Student: The target is a colicin D domain-containing protein from Haloferacaceae: MGDRHRNSGASTPEKFKHASDFGVSGSWNKENKQKFKRALIDHITDSDTIVIDGTYHNKPVIHLFNTVTNNNVITSQSGEFISGWALSEDQKKHITTTGDL

The starting binder is a nanobody, numbered sequentially along its chain: QVQLVESGGGLVQAGGSLRLSCAASGRTSRIFAMGWFRQAPGKERESVAAINWRTGSTHYADSVKGRFTISRDNSKNTVYLQMNSLKPEDTAVYYCAALLLIFDWDEDWYDYWGQGTQVTVSS

Predicted starting complex, target first:
């Protein structure tokens, strides 16, 4: 028996898993989805965010890494949000040297 | 941040033409797509046209196909909406919008919006 989503019918709680790294807390609901999207847009347009072409789980992606907050946002090459979180020191070293996570 | 400024709206007689412009400024290298929306009084905002900033592919609402054309000028970070054969039903506030991030469950497709420009088509 697998776990159920807290919000009925929600299909991507995994993408919300790290929302607190971007200052968004609480359950997977319409309000917090909008707050999370706003935080992600603020992240990718921030002047300290750099673009790193690389991989994630061996698939080509774009990393949008903020050098001040250490948050990284991962998108497909077509602009679709994949995931994001505050990177560890080792993860920062990996993406800034190889672009791989 | 991204800022969008529309221009080119006005009053025109039915059958006439207008060309709307939308200039983008700020972190425009992050823009993936741009589009035009419209909202008539008492109605929901509706999509009119969109253009993929990287590939140039376009999409139109059925109600404007063959009459409206969206185009871009990447050197000026500007998108245009050429509106021909205008009808009174095209009367609305027209909004430019920019898409930076696709998020599968987002009911708002676009991330930045202009303030809008009024288009009024008189019979």
């Amino acid at each position: 028996m697998g776990d159920r989503h807290r919000n009925s019918g929600a299909s991507t709680p995994e993408k919300f898993k790290h929302a607190s790294d971007f200052g968004v807390s609480g359950s997977w609901n319409k309000e917090n989805k909008q707050k999370f999207k706003r935080a992600l847009i603020d992240h990718i347009t921030d002047s300290d965010t750099i673009v790193i072409d690389g991989t994630y789980h061996n698939k080509p992606v774009i990393h949008l890494f903020n050098t001040v907050t250490n948050n990284n946002v991962i998108t497909s090459q077509s602009g679709e949000f994949i995931s994001g979180w505050a990177l560890s020191e080792d993860q920062k070293k990996h993406i800034t040297t190889t672009g791989d996570l | 941040q991204v800022q969008l400024v529309e221009s080119g709206g006005g009053l025109v007689q039915a059958g006439g033409s207008l060309r709307l412009s939308c200039a983008a400024s700020g972190r425009t290298s992050r823009i993936f797509a741009m589009g035009w929306f419209r909202q008539a009084p008492g109605k929901e905002r509706e999509s009119v046209a969109a253009i993929n900033w990287r590939t140039g592919s376009t999409h139109y609402a059925d109600s404007v196909k063959g009459r409206f054309t969206i185009s871009r000028d990447n050197s000026k970070n500007t998108v245009y909406l050429q509106m021909n054969s205008l009808k009174p039903e095209d009367t609305a506030v027209y909004y430019c919008a920019a898409l930076l991030l696709i998020f599968d469950w987002d009911e708002d497709w676009y991330d930045y919006w202009g303030q809008g420009t009024q288009v009024t088509v008189s019979s």

Where do they meet?

Tutor: The site spans helical target residues, including K15, K37, L40, I41 and I44, strand residues such as V51 and I62, and the loop from Q77 to F81. The nanobody's CDR3 makes most of the contacts. All structures and binding effects here are computed estimates, untested by experiment. We compare each variant with the parent, the best design so far.

Student: In CDR3, D108 hydrogen-bonds through backbone to target K37, while D111 salt-bridges K37 and touches I41. Is the D108E, D111F variant predicted to bind more strongly?

Tutor: No, it appears to bind far more weakly, with no reliable pose. Lengthening one acid and removing another may disturb the arrangement around K37, but their effects can't be separated.

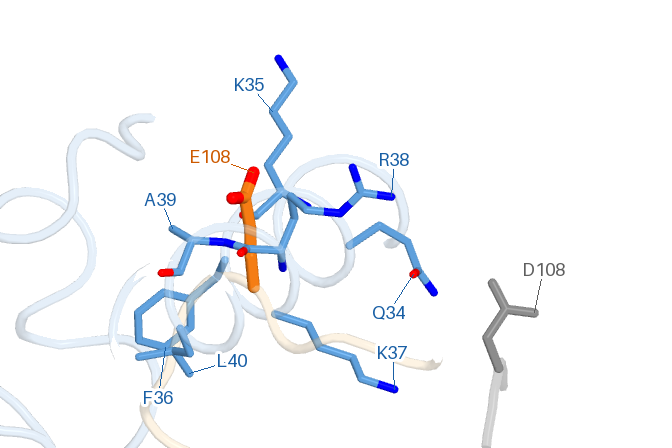
D108E overlaid on the parent's pose near target K37, with the old side chain gray, the new one orange and target residues blue. In every panel, a dashed line is a polar contact in that particular model; some don't hold up in repeat predictions, and the text doesn't count them.

Student: CDR3's L101 rests against target L40, I41, T75 and F81, and D106 pairs with K37. Do L101Q and D106H reduce affinity?

Tutor: Yes, predicted affinity falls sharply, and no convincing complex forms. Glutamine probably suits that greasy patch poorly, and histidine gives up the charge that complements K37.

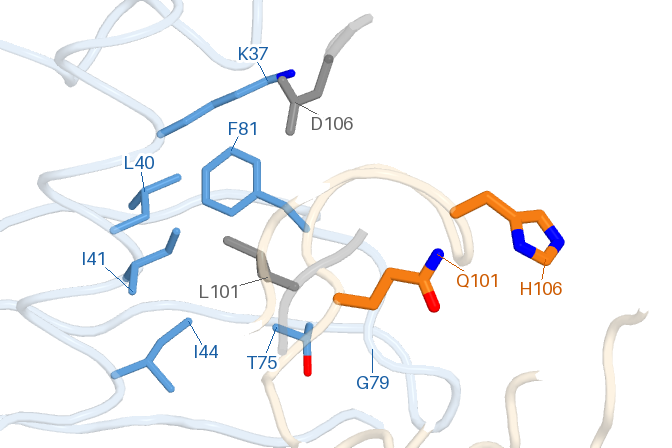
L101Q and D106H with target K37, L40, I41 and F81.

Student: R30 in CDR1 hydrogen-bonds to the backbone of target I44 and T49, and Y112 in CDR3 touches I41. Is R30E with Y112F an upgrade or a downgrade?

Tutor: A predicted downgrade. The pose shifts, and F112 still touches I41, but E30 only leans on I44. Glutamate cannot donate hydrogen bonds to backbone carbonyls, which may explain the loss.

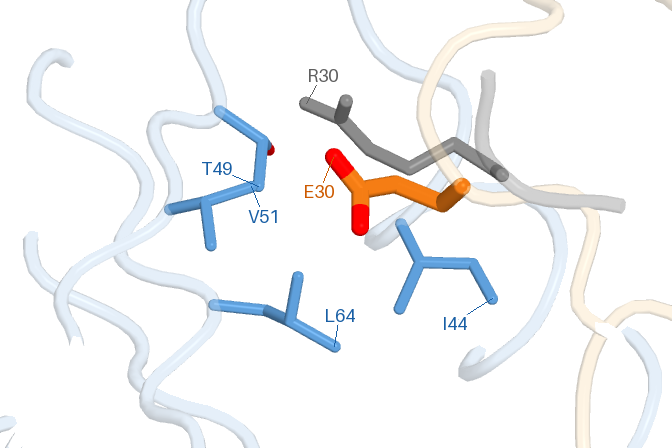
R30E with target I44, T49, V51 and L64.

Student: Besides R30's backbone bonds and D111's bridge to K37, CDR1's F32 touches target S78. Do R30K, F32M and D111Y push affinity up or down?

Tutor: Up, in the model, making this the new parent. K30 bonds to the backbone of target I44, D46 and T49 and lies against I44 and V51. M32 reaches I62, L64 and G79, while Y111 keeps the I41 contact without the salt bridge. Added nonpolar contact plausibly helps, though no single mutation can take the credit.

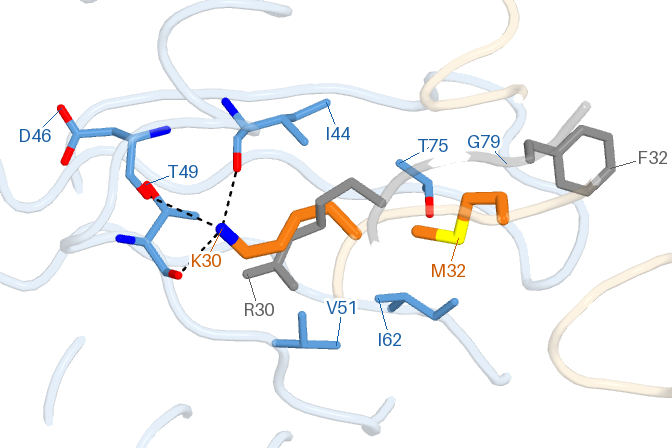
R30K and F32M with target I44, D46, T49, V51 and I62.

Student: In CDR3, L100 now touches target I41, and L101 sits against L40, I44 and F81. Do L100M and L101R weaken or strengthen the association?

Tutor: They are predicted to weaken it greatly, leaving no dependable pose. Burying arginine's charge among hydrophobic residues is the likelier problem, although M100 may contribute.

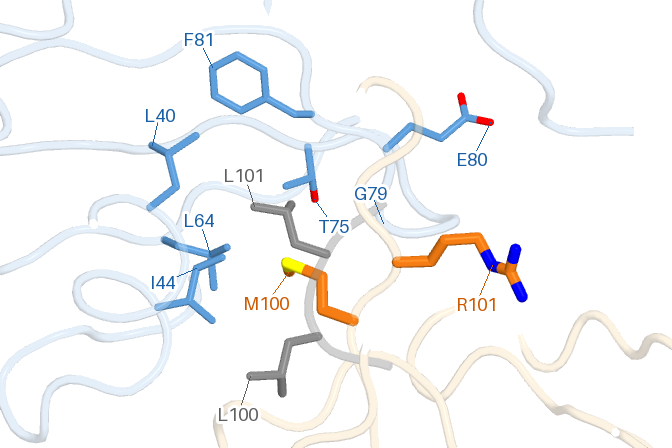
L100M and L101R with target L40, I44 and F81.

Student: R54 in CDR2 salt-bridges target D53 and touches I62. I102 in CDR3 lies along G79 and E80, pairing backbone to backbone with G79 and F81. Do R54D and I102P make a better or worse binder?

Tutor: A far worse one, by prediction, with no settled pose. Aspartate would repel D53, and proline lacks the amide hydrogen used in backbone pairing. Either could be enough.

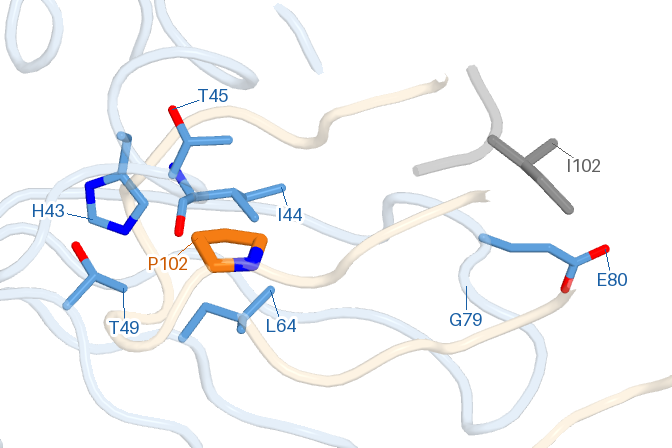
I102P overlaid on the parent's pose, with target I44, L64, G79 and E80.

Student: I102 has that pairing, while Y110 in CDR3 makes no lasting target contact. Is the I102F, Y110F variant predicted to bind more strongly?

Tutor: Yes, it appears to, and it becomes the parent. F102 preserves the backbone bonds and covers target S78 as well as G79 and E80. The broader ring may fit this loop better, though F110, still without steady contact, could help indirectly.

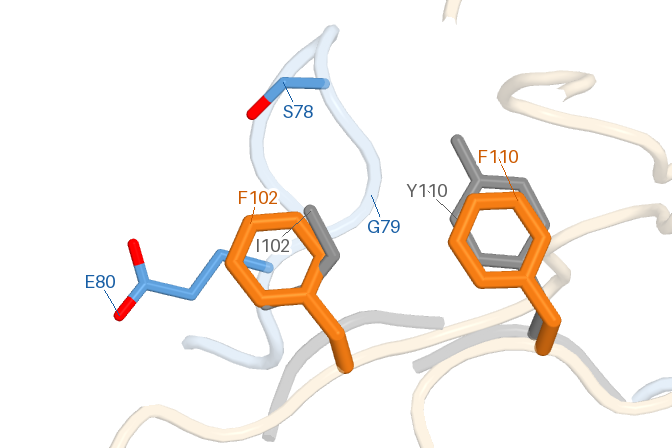
I102F and Y110F with target S78, G79 and E80.

Student: R54 still pairs with target D53, while Y111 now has no consistent contact. Do R54H and Y111L reduce affinity?

Tutor: Yes, predicted affinity drops steeply, and the nanobody docks differently. H54 loses hold of the target, while L111 meets I44 and L64 and bonds to G79's backbone. Losing the D53 bridge may unseat the original pose, and these new contacts don't appear to compensate.

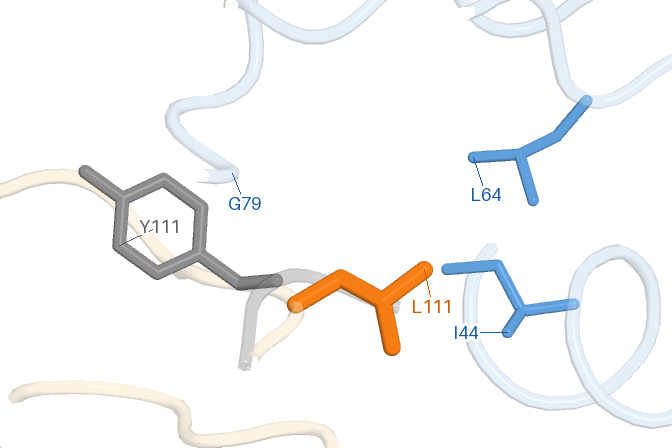
Y111L with target I44, L64 and G79, the parent overlaid on the variant's pose.

Student: S29 in CDR1 just grazes target V51, and E107 in CDR3 has no stable contact. Is S29D with E107D an upgrade or a downgrade?

Tutor: A predicted upgrade, so both carry forward. D29 still only grazes V51 and D107 makes no steady contact, so the contacts don't explain the gain.

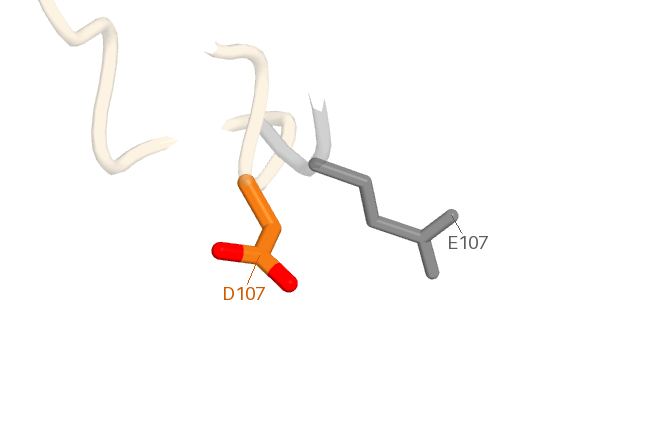
E107D, with no target residue close enough to draw.

Student: CDR3's F103 nestles against target K37, L40 and I41, and D108 now salt-bridges K37. Do F103L and D108P push affinity up or down?

Tutor: Down, in the model. L103 touches F81 instead, and P108 loses contact. Leucine may fill the space beside the helix less well, while proline removes a charge partner for K37 and constrains the loop.

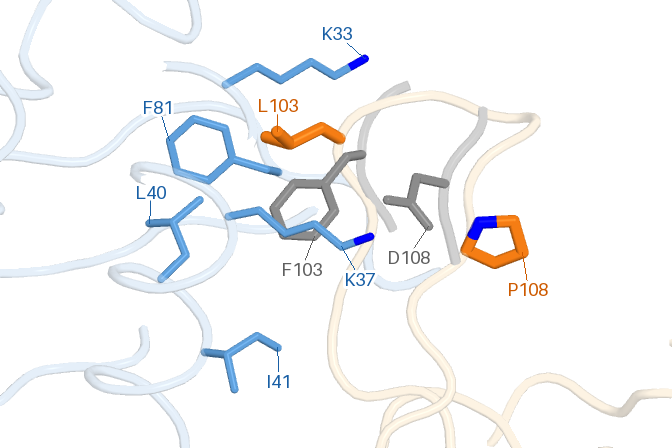
F103L and D108P with target K37, L40, I41 and F81.

Student: M32 rests on target I62 and G79, and F103 on that helix. Do M32S and F103Q weaken or strengthen the association?

Tutor: They weaken it severely in the prediction, which finds no credible pose. Both replace hydrophobic side chains with polar ones, probably stripping packing from both parts of the site.

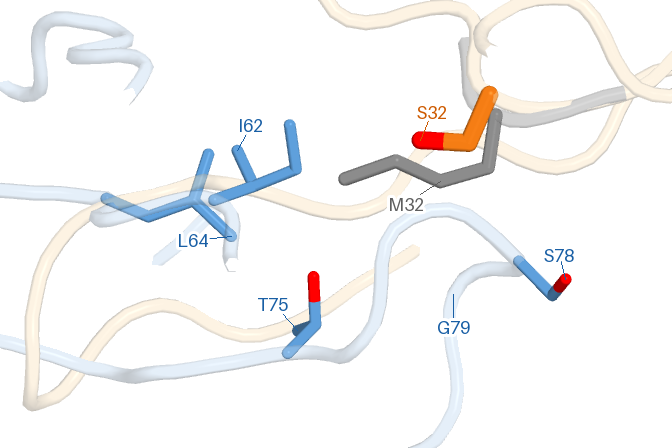
M32S overlaid on the parent's pose, with target I62, L64 and G79.

Student: D29 brushes target V51, M32 touches I62 and G79, and CDR3's W105 lies among K15, W28, F36, K37 and F81. Do D29F, M32G and W105L make a better or worse binder?

Tutor: A much worse one, as modelled, with a shifted pose. F29 gains target I44, T49, V51 and L64, but G32 only skims S78 and G79, L105 loses contact, and binder K30 loses its bonds to I44 and D46. The new ring apparently cannot offset those losses.

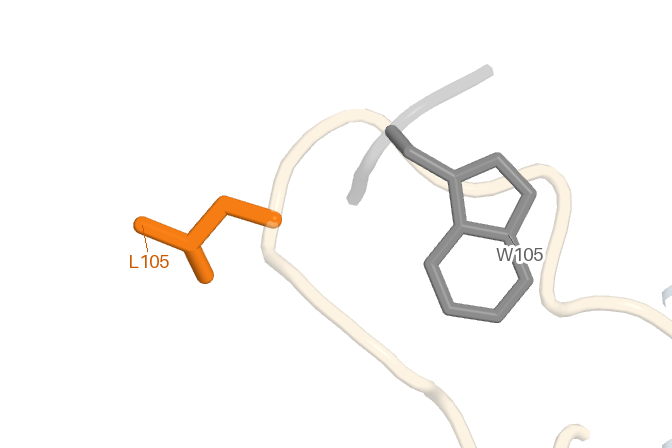
W105L, with no target residue close enough to draw.

Student: With D29 near target V51, M32 on I62 and D108 bridging K37, is the D29S, M32L, D108G variant predicted to bind more strongly?

Tutor: No, far more weakly, without a trustworthy pose. Serine worked at 29 earlier, so suspicion falls on the others. Branched leucine may not fit where methionine does, and glycine removes the bridge and may loosen CDR3.

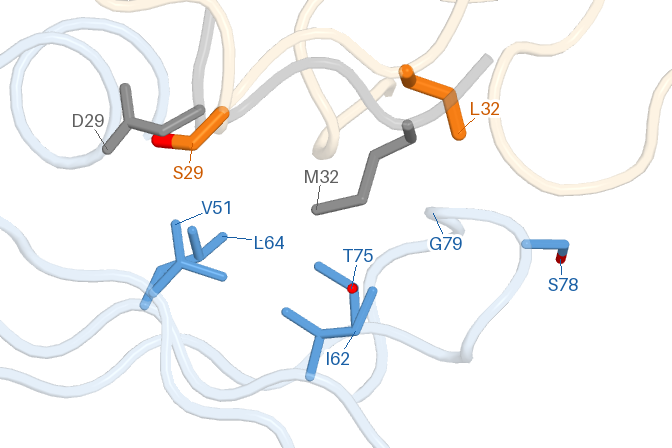
D29S and M32L with target V51, I62, L64 and G79.

Student: CDR3's D104 salt-bridges target K15 but also sits against negatively charged E80. D107 has no steady contact. Do D104T and D107N reduce affinity?

Tutor: No, predicted affinity rises, and this becomes the parent. T104 hydrogen-bonds to E80, while N107 still makes no lasting contact. Relieving the repulsion plausibly outweighs losing the K15 bridge, though N107 may play a part.

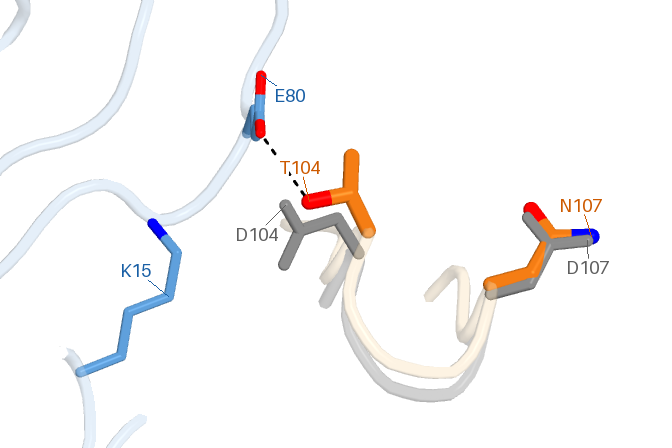
D104T and D107N with target K15 and E80.

Student: M32 touches target I62 and G79, F102 covers S78 to E80, and T104 bonds to E80. Are M32Q, F102K and T104E an upgrade or a downgrade?

Tutor: A large predicted downgrade. Q32 bonds to target T75 but leaves I62, K102 keeps the backbone pairing, and E104 puts negative charge beside E80 again. Renewed repulsion and lost hydrophobic contact are likely causes.

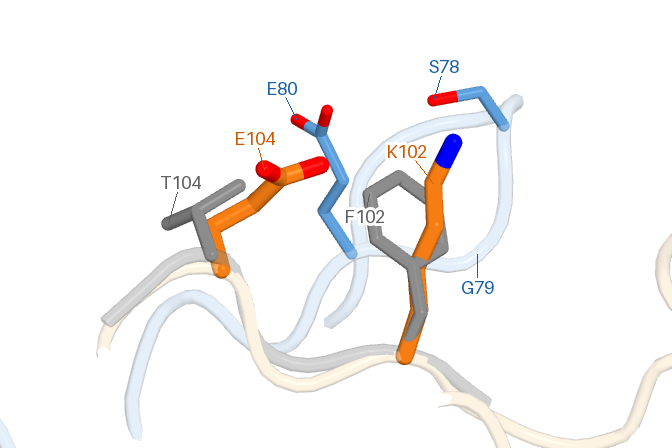
F102K and T104E with target S78, G79 and E80.

Student: D29 grazes target V51, and L101 sits against I41, I44 and F81. Do D29Y and L101H push affinity up or down?

Tutor: Far down, in the model, with no reliable pose. Histidine, like glutamine and arginine, brings polar groups into that hydrophobic patch. That pattern implicates position 101, though each variant carried another mutation.

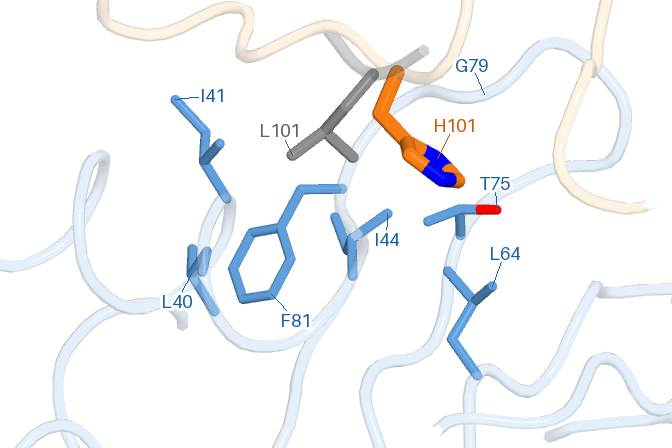
L101H with target L40, I41, I44 and F81.

Student: R27 in CDR1 bonds to target T45's backbone and touches S47. F103 contacts K37, L40 and F81. Do R27Q and F103W weaken or strengthen the association?

Tutor: They are predicted to weaken it. Q27 only skims T45 to S47, W103 moves to F36, and binder W105 loses target K15. The larger ring may crowd its neighbor, and the lost backbone bond may also matter.

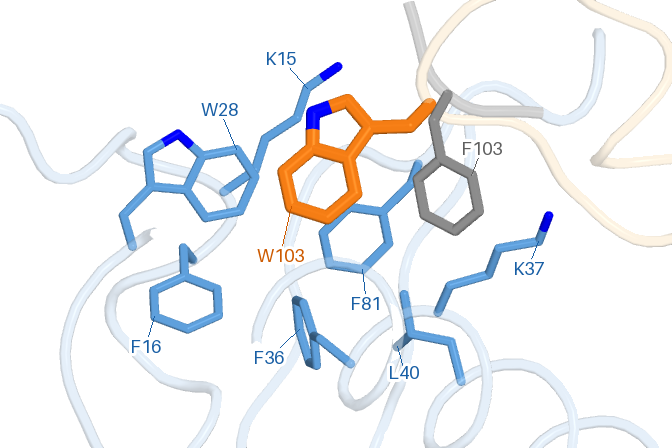
F103W with target K15, W28, F36, K37 and F81.

Student: Which design is best overall, and what does this target want?

Tutor: The D104T, D107N variant, which also carries S29D, R30K, F32M, I102F, Y110F and D111Y. It has a confidently modelled interface and is predicted to bind far better than the start: QVQLVESGGGLVQAGGSLRLSCAASGRTDKIMAMGWFRQAPGKERESVAAINWRTGSTHYADSVKGRFTISRDNSKNTVYLQMNSLKPEDTAVYYCAALLLFFTWDNDWFYYWGQGTQVTVSS

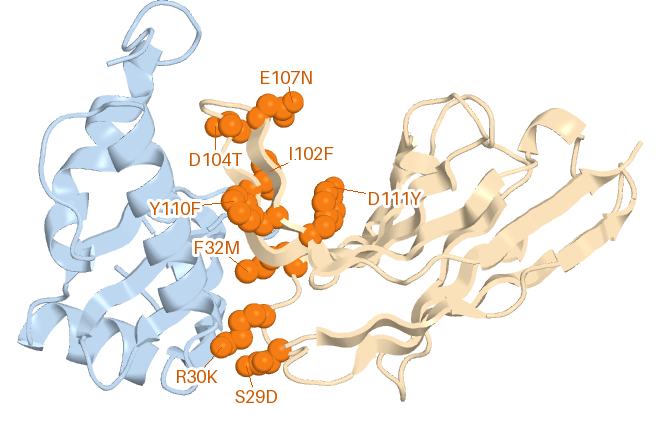
The final complex, with the target pale blue, the binder pale orange and side chains that differ from the start as orange spheres.

The predictions favor a hydrophobic CDR3 core: leucines at 100 and 101 against target I41 and I44, phenylalanine at 103 by L40 and F81, and tryptophan at 105 by W28 and F36. Position 102 should keep its backbone pairing with target G79 and F81, with phenylalanine in the best design.

Around that core, they favor lysine at binder position 30 for the target's backbone, methionine at 32 against I62, arginine at 54 for D53, neutral threonine at 104 beside E80, and aspartates at 106 and 108 for K37.

They disfavor polar residues at 101, proline at 102, resizing F103 or W105, and acids at 30, 54 or 104. Since mutations always came in groups, each preference remains an inference.